The target is the sulfur carrier protein ThiS from Shewanella, with the sequence: MLSISVNGQSHPIDDGQDLASLVKHHCERDSHIALVLNGEVVPRHRWEHIHLKHNDAVELFAAVAGG

The starting binder is a nanobody, numbered sequentially along its chain: QVQLVESGGALVQPGGSLRLSCAASGFSFSLGSLRWYRQAPGKEREWVAAIRTDSGNTTYEDSVKGRFTISRDDARNTVYLQMNSLKPEDTAVYYCAALEVYWDDSSGELGIKAHWGQGTQVTVSS

Computed backbone of the complex, before any changes:
């Protein structure tokens, strides 16, 4: 079992899970999401090509209503 | 415009401690994350620590966990990096950074713009 951080919170992940599937699991919609992996901005077209490793730090930023 | 000014870099002995400060000024609005990066000679800049502006949650690169602590003082609009148990490998220029989240019309997606400070030198040597 692997574990990562999403927005500073621990999350278990499956071995071989990619960033695209993580976003779908964490967010009901994957539109209007920006992602930083280990301090580096990762554009959407690369998400399905990057697989998560134990202790990766993922930050997700979403558009907020009313803002 | 957002301005970031680092201070506190110094020469310290191995095992020593040092606290870096990053004063933020300019317009104040939703910066998504405040962070520290470092760049050692001949190496690429690497992420060290981050603190989210919305939750205050912190994250750290593995090699500094348990030794470094990022924090912020909302009243002074300042971010700190407390560095303990310093090693020669920690020698680098340390940069404060702020990630601004914006709507990118050209891509139709959220973008991230990084604002950087000019850096402060930390040297760990006996």
């Amino acid at each position: 079992m692997l574990s990562i951080s999403v927005n500073g919170q621990s999350h278990p992940i499956d071995d071989g899970q990619d960033l695209a599937s993580l976003v779908k699991h964490h967010c009901e919609r994957d539109s209007h999401i920006a992602l930083v992996l280990n301090g580096e901005v990762v554009p959407r077209h690369r998400w399905e090509h990057i697989h998560l490793k134990h202790n990766d730090a993922v930050e997700l930023f979403a558009a907020v209503a009313g803002g | 415009q957002v301005q970031l000014v680092e201070s506190g870099g110094a020469l310290v002995q191995p095992g020593g401690s040092l606290r870096l400060s990053c004063a933020a000024s300019g317009f104040s609005f939703s910066l998504g994350s405040l962070r520290w990066y470092r760049q050692a000679p001949g190496k690429e800049r690497e992420w060290v620590a981050a603190i989210r502006t919305d939750s205050g949650n912190t994250t750290y690169e593995d090699s500094v966990k348990g030794r470094f602590t990022i924090s912020r003082d909302d009243a002074r609009n300042t971010v700190y990096l407390q560095m303990n148990s310093l090693k020669p490998e920690d020698t680098a220029v340390y940069y404060c950074a702020a990630l601004e989240v914006y709507w990118d019309d050209s891509s139709g997606e959220l973008g991230i713009k990084a604002h950087w400070g000019q850096g402060t030198q930390v040297t760990v040597s006996s």

All structures here are computed models, and the binding outcomes drawn from them are predictions rather than measurements.

The first candidate makes G108L and G111K in CDR3, where neither glycine has a steady contact with the target. The pair is computed to be favorable and is carried forward. Leu108 only grazes target Ser31 and Lys111 finds no partner, but binder Leu110 gains a main-chain hydrogen bond with Ser31. Binder Ser33 loses its hydrogen bond to target Glu59. Replacing flexible glycines may steady the loop, although neither substitution can be credited alone.

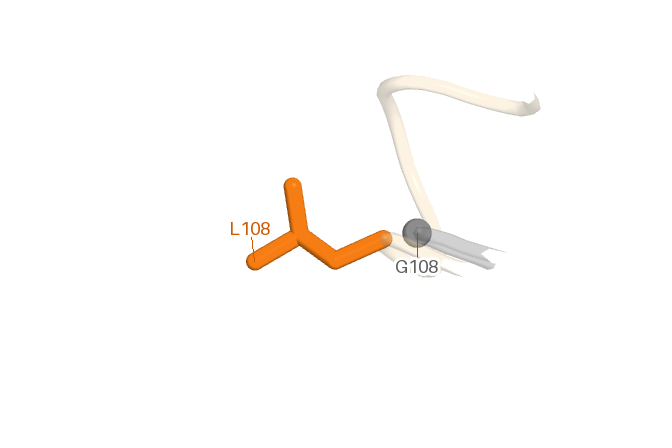
G108L is shown with the old side chain in gray and the new in orange; target residues, blue in these close-ups, are too distant to appear. Dashes in these pictures mark polar contacts in a single prediction; only those that persist from model to model count as bonds in the text.

The next candidate combines S33F and W103H, at binder positions that rest against target Phe61 and His32, respectively. It scores below the best design so far. Both contacts persist and His103 adds a hydrogen bond to His32, but the binder shifts, losing the main-chain bond to Ser31 and the salt bridge from its Glu109 to target Arg44. The new interactions apparently do not repay these losses.

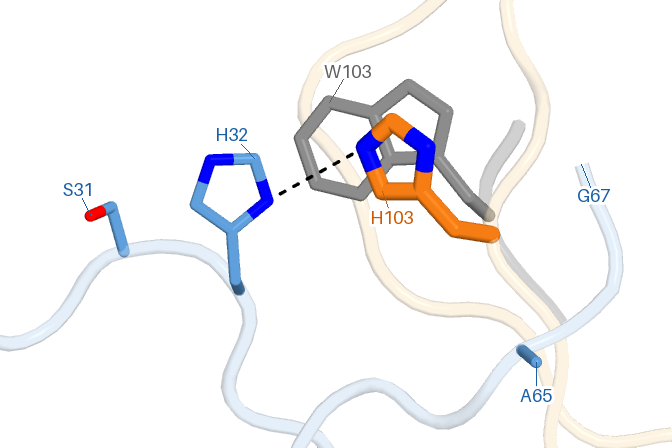
W103H is shown with target Ser31, His32, Ala65 and Gly67.

R35W and R52I replace two binder arginines: Arg35 forms a salt bridge with target Glu59, while Arg52 hydrogen-bonds to the backbone of target Leu60 and lies against Phe61. Predicted affinity is far lower. In a shifted pose, Trp35 covers target Asn38, Gly39, Ala57 and Glu59, and Ile52 also meets Glu59. Surrounding a carboxylate with nonpolar groups while removing its countercharge is probably costly.

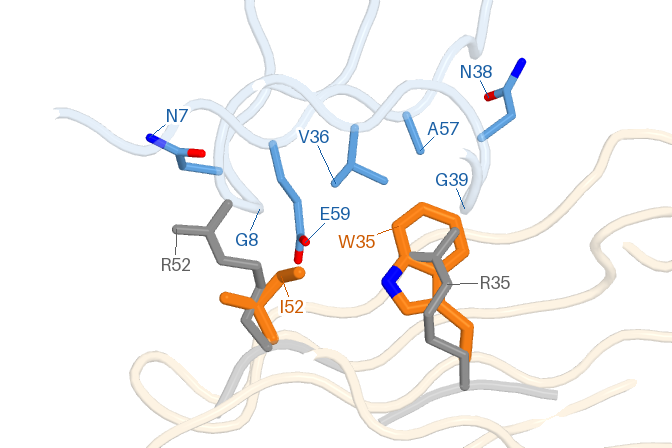
R35W and R52I are shown near target Asn38, Gly39, Ala57 and Glu59, with the old binder laid onto the new pose.

W103H is then paired with E109Y. Binder Trp103 lies against target His32, and Glu109 makes the salt bridge to target Arg44. This candidate is predicted to bind worse. His103 scarcely reaches His32, while Tyr109 contacts target Ser31 and Arg44 without offering a charge. Both the smaller ring at 103 and the missing ion pair could contribute.

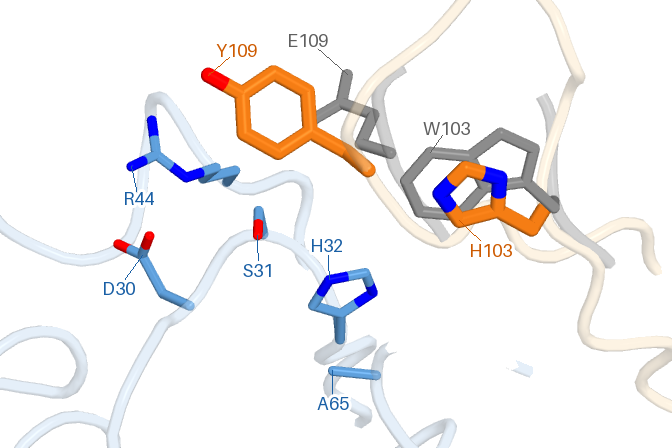
E109Y and W103H are shown with target Ser31, His32 and Arg44.

G32N, S33D and L108I come together. Binder Gly32 brushes target Phe61, Ser33 sits against that ring, and Leu108 grazes target Ser31. Predicted affinity is essentially unchanged, and the substitutions are not kept. Asn32 has no steady contact and Ile108 remains peripheral. Asp33 still meets Phe61 but brings a negative charge near target Glu59, a penalty perhaps offset by new contacts elsewhere, such as binder Leu99 against Phe61.

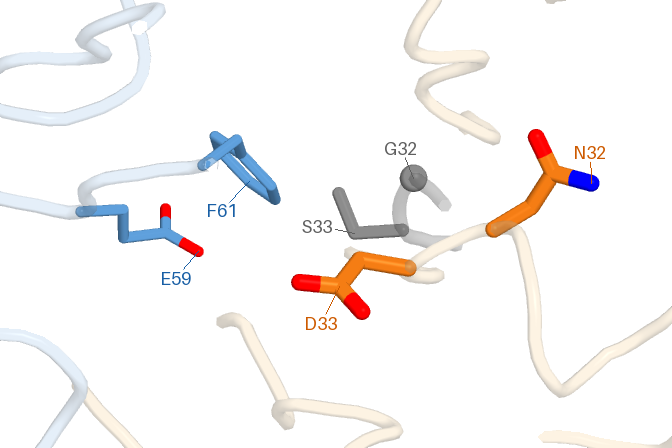
S33D and G32N are shown with target Glu59 and Phe61.

T59N and L108W alter lightly engaged binder residues: Thr59 skims target Asn7, Gly8 and Glu59, and Leu108 skims Ser31. The candidate scores level with the best design so far, which stays in place. Asn59 hydrogen-bonds to target Ser5, possibly just replacing a bond to water. Trp108 engages Ser31 no more than leucine does, suggesting that extra bulk there goes unused.

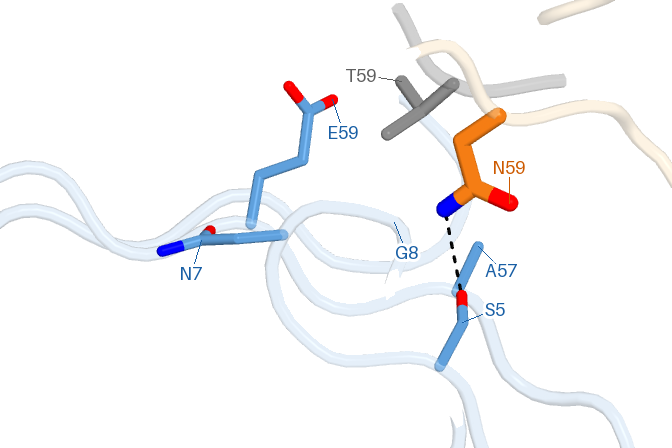
T59N is shown with target Ser5, Asn7, Gly8, Ala57 and Glu59.

G32Y and W103F change the binder glycine beside target Phe61 and the tryptophan against target His32. Together they are expected to hurt. Tyr32 now lies on Phe61 and Phe103 still meets His32, but the Arg44 salt bridge and the main-chain bond to target Ser31 disappear. A smaller ring may support CDR3 less well, though the tyrosine could also be responsible.

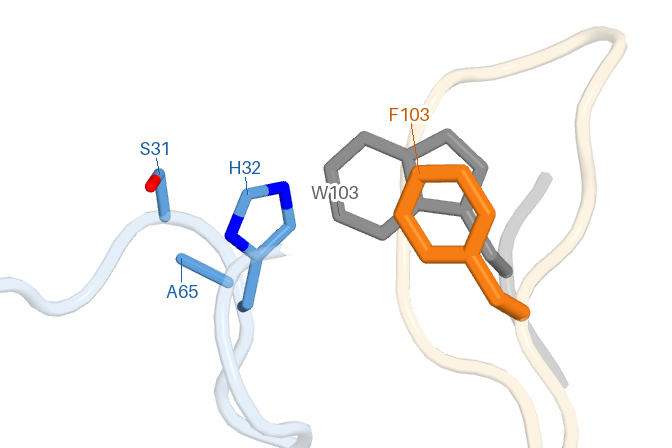
W103F is shown with target Ser31, His32 and Ala65.

Another candidate carries S33K, L110F and I112L. Binder Ser33 touches target Phe61; Leu110 bonds to the Ser31 backbone and nestles among target His32, Ile33, Ala34 and Ala62; Ile112 covers target Ala34, Val41 and Phe61. The result is computed to be strongly unfavorable. No reliable binding arrangement emerges, so new contacts cannot be assigned. One possibility is that this closely fitted patch cannot accept the altered side-chain shapes.

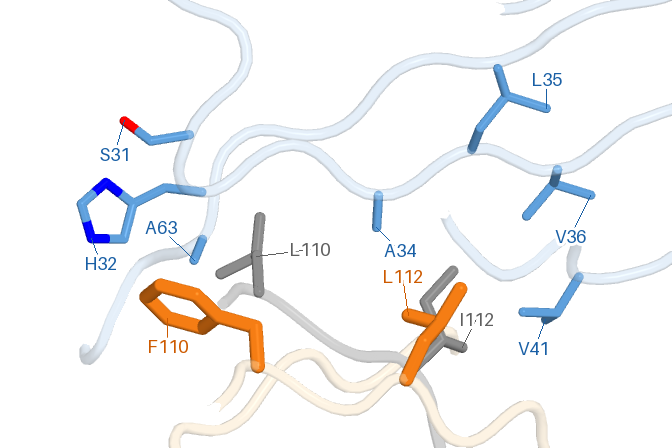
L110F and I112L are shown with target residues including His32, Ala34, Val41 and Ala63.

S33L and W103Q again change the binder residues facing target Phe61 and His32. The candidate scores far below the best design so far. Its placement on the target is too uncertain for contacts to explain the result. Crowding at position 33 and loss of the aromatic surface at 103 are both plausible causes.

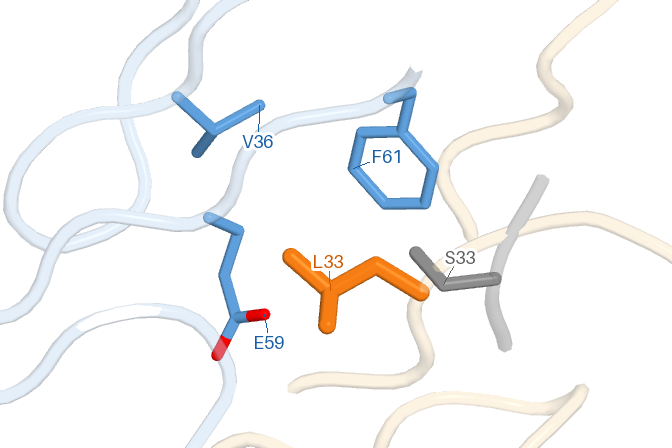
S33L is shown with target Val36, Glu59 and Phe61.

G32Q, R52Y and K111E follow. Binder Gly32 lightly touches target Phe61, Arg52 engages Phe61 and the Leu60 backbone, and Lys111 has no steady partner. Predicted affinity is lower. Gln32 reaches Phe61, Glu111 remains free, and Tyr52 lies along target Asn7 and Gly8 while hydrogen-bonding to Glu59. The bond to Leu60 and the salt bridge to target Arg44 are lost, which may outweigh those gains.

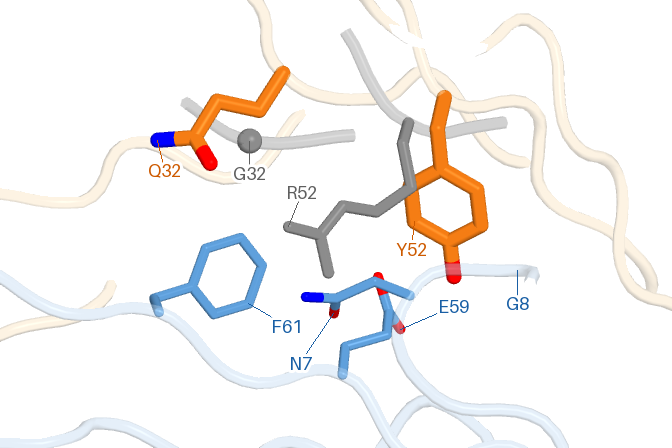
R52Y and G32Q are shown with target Asn7, Gly8, Glu59 and Phe61, with the old binder laid onto the new pose.

L31R and W103I replace binder Leu31, which leans on target Phe61, and Trp103, the partner of target His32. This candidate is predicted to bind much worse. Both contacts vanish, leaving Arg31 grazing target Ala62 and Val64, and Ile103 grazing Ala63. Neither replacement appears able to cover the target ring that its predecessor does.

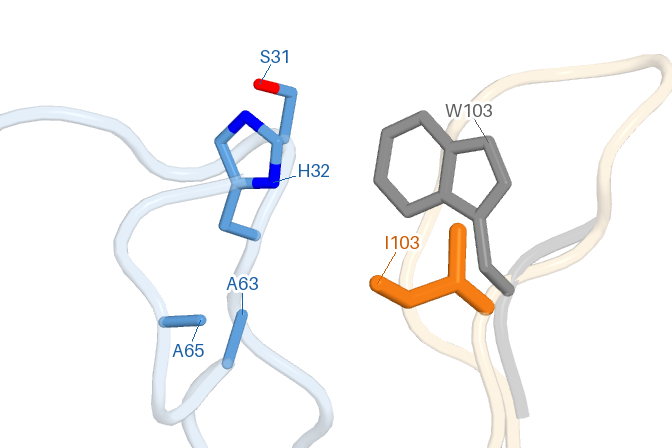
W103I is shown with target Ser31, His32, Ala63 and Ala65.

R52V and T59L change the binder arginine that engages target Leu60 and Phe61, and the threonine loosely touching target Asn7, Gly8 and Glu59. The pair is computed to be neutral and is not adopted. Val52 makes only glancing contacts, whereas Leu59 settles against target Asn7, Gly8, Ala57 and Glu59. Better packing by the leucine may compensate for the arginine's lost interactions.

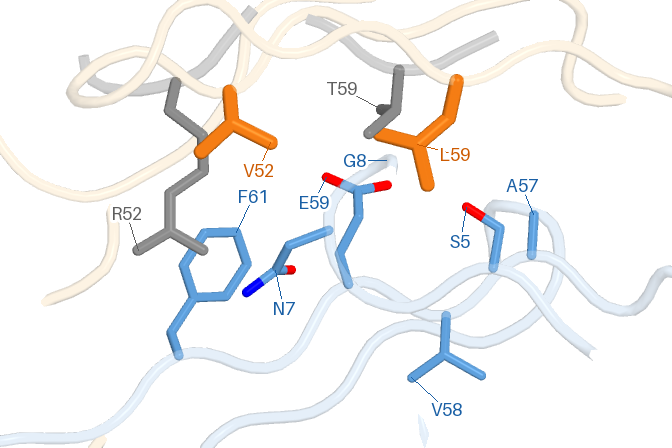
T59L and R52V are shown with target Asn7, Gly8, Ala57, Glu59 and Phe61.

R52K and L108F revisit the same arginine, at target Leu60 and Phe61, and the binder leucine beside target Ser31. They are expected to make little difference, and the best design so far stands. Lys52 preserves the arginine's contacts and hydrogen-bonds to target Asn7, suggesting that another long, positive donor can fill this role. Phe108 remains at the margin of Ser31.

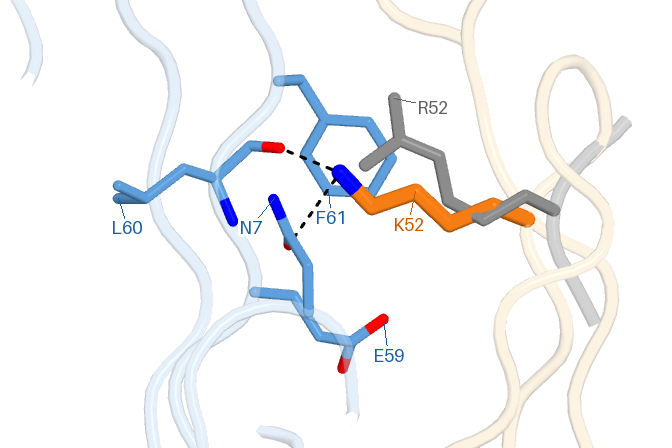
R52K is shown with target Asn7, Glu59, Leu60 and Phe61.

G32E and R35E replace the binder glycine near target Phe61 and the arginine paired with target Glu59. The combination is computed to be unfavorable. Glu32 contacts Phe61, but Glu35 sets a negative charge beside Glu59, and the bonds from CDR3 to target Arg44 and Ser31 are lost. Turning attraction into repulsion is a likely cause, though it is not tested alone.

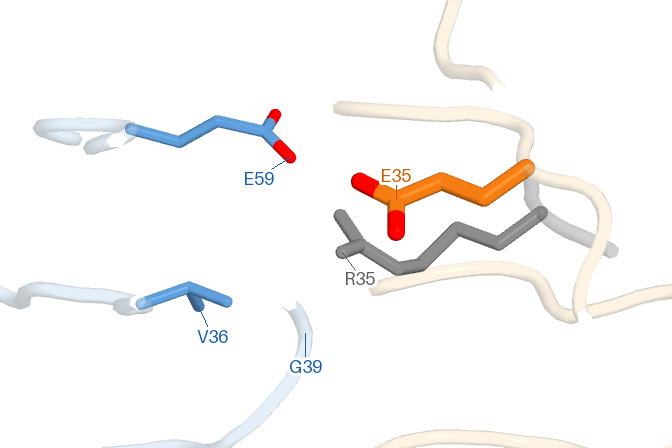
R35E is shown with target Val36, Gly39 and Glu59.

L31I, D105E and L110T are made together. Binder Leu31 contacts target Phe61, Asp105 has no steady partner, and Leu110 sits among target His32, Ile33, Ala34 and Ala62, its backbone bonded to Ser31. Predicted affinity is higher, and all three substitutions enter the best design so far. Thr110 keeps the Ser31 bond and similar packing while adding a hydrogen bond to the His32 backbone. Ile31 and Glu105 make no steady contacts, but binder Leu99 now meets Phe61. The threonine's ability to pack and also satisfy a backbone polar group offers a plausible explanation, although its effect is not isolated.

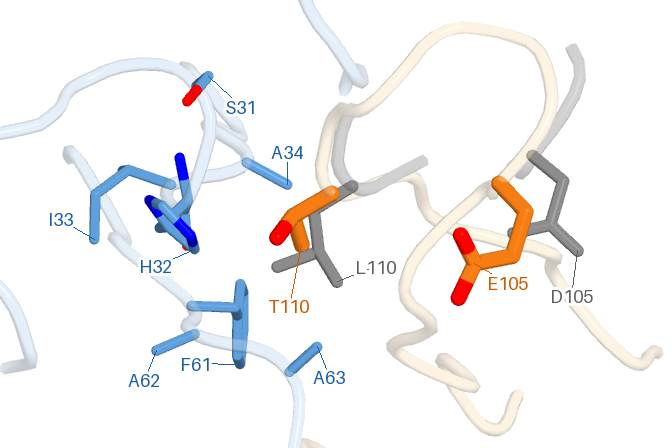
L110T and D105E are shown with target residues including Ser31, His32, Ile33, Ala34 and Ala63.

On this background, R52M is combined with the reversion T110L. Binder Arg52 hydrogen-bonds to target Asn7 and the Leu60 backbone, and Thr110 to the target backbone at Ser31 and His32. The candidate is predicted to bind worse. Met52 contacts target Asn7, Glu59 and Phe61 without hydrogen bonds, and Leu110 retains the Ser31 bond but lacks the one to His32. This fits a benefit from threonine, though the methionine may share responsibility.

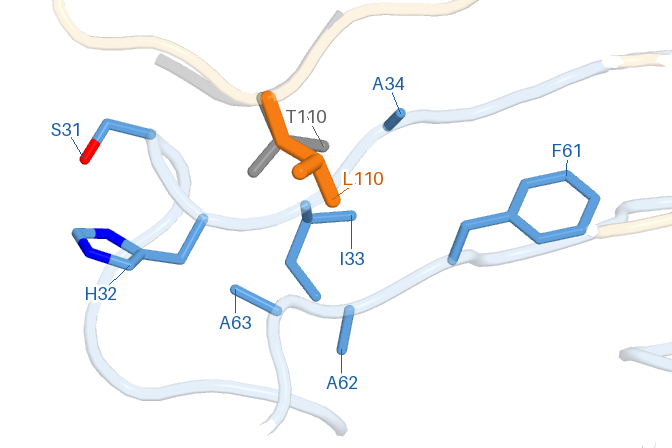
T110L is shown with target Ser31, His32, Ile33, Ala34, Ala62 and Ala63.

S33G and E109D shorten the binder side chains that meet target Phe61 and Arg44, respectively. These substitutions are expected to hurt. Gly33 hardly reaches Phe61, and although Asp109 keeps the salt bridge, binder Thr110 loses its main-chain bond to target Ser31. The shorter acid may pull the loop out of position, and reduced contact with Phe61 may add to the cost.

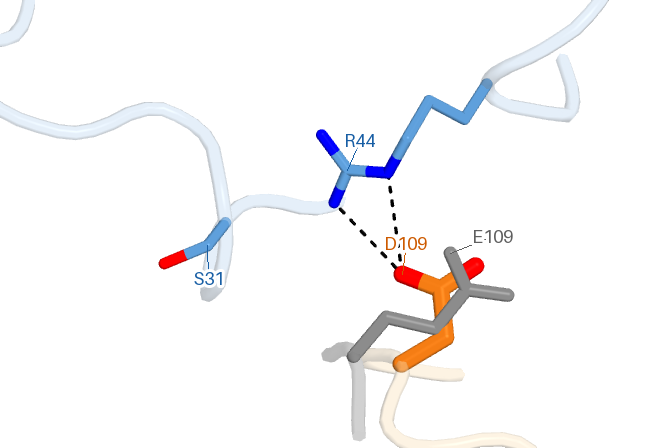
E109D is shown with target Ser31 and Arg44.

R52E, T58Q and Y102E form the next candidate. Binder Arg52 engages target Asn7, Leu60 and Phe61, while Thr58 and Tyr102 brush target Gly8 and Ala63, respectively. It scores far below the best design so far. Gln58 and Glu102 stay peripheral, and Glu52 retains only the Phe61 contact. Binder Val101 also leaves Phe61, and Thr110 loses its Ser31 bond and its packing against target His32. Since uncharged valine at 52 is tolerated alongside T59L, the added negative charge near target Glu59 may matter more than the missing arginine.

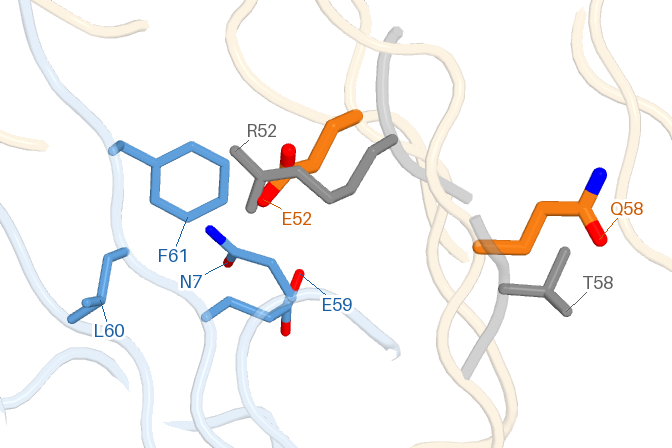
R52E and T58Q are shown with target Asn7, Glu59, Leu60 and Phe61.

The best design overall carries L31I, D105E, G108L, L110T and G111K. It is predicted to bind far better than the starting nanobody, with moderate confidence in the modeled interface.

Its sequence is: QVQLVESGGALVQPGGSLRLSCAASGFSFSIGSLRWYRQAPGKEREWVAAIRTDSGNTTYEDSVKGRFTISRDDARNTVYLQMNSLKPEDTAVYYCAALEVYWDESSLETKIKAHWGQGTQVTVSS

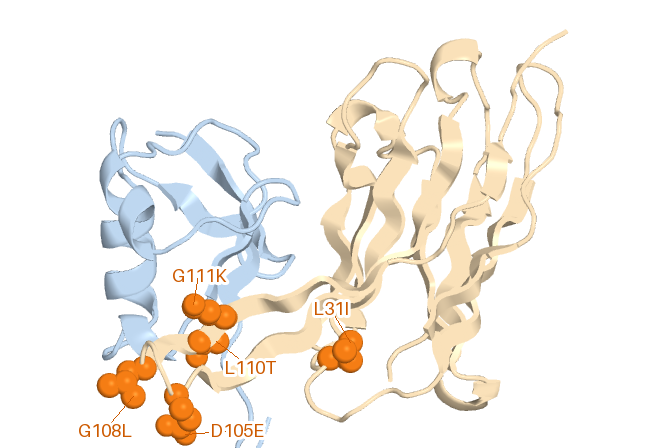
The final complex is shown with the target in pale blue, the binder in pale orange and the side chains that differ from the start as orange spheres.

The predictions favor a binder whose CDR3 lies closely along target Ser31 to Ala34. This suggests threonine at binder position 110, for both packing and backbone hydrogen bonding, a broad tryptophan ring at 103 against target His32, and glutamate at 109 to reach target Arg44. Replacing the glycines at binder positions 108 and 111 is favored as a pair, but larger rings at 108 bring no evident gain. Around target Phe61, the favored design places a small Ser33 and nonpolar Leu99, Val101 and Ile112.

Near target Glu59, the predictions favor positive charge: binder Arg35 for the salt bridge, and arginine or lysine at 52 for hydrogen bonds to target Asn7 and Leu60, although binder Val52 with Leu59 does about as well. Binder Tyr37 and Trp47 hold the region around target Gly39, and binder Asn57 bonds to the Asn7 backbone, but alternatives to these three are untested. Because every candidate combines substitutions, each preference is an inference. Within that limit, the predictions argue against acids at binder positions 35 and 52, replacement of Trp103, bulky residues at 33, and changes that sacrifice the bonds to target Ser31 and Arg44.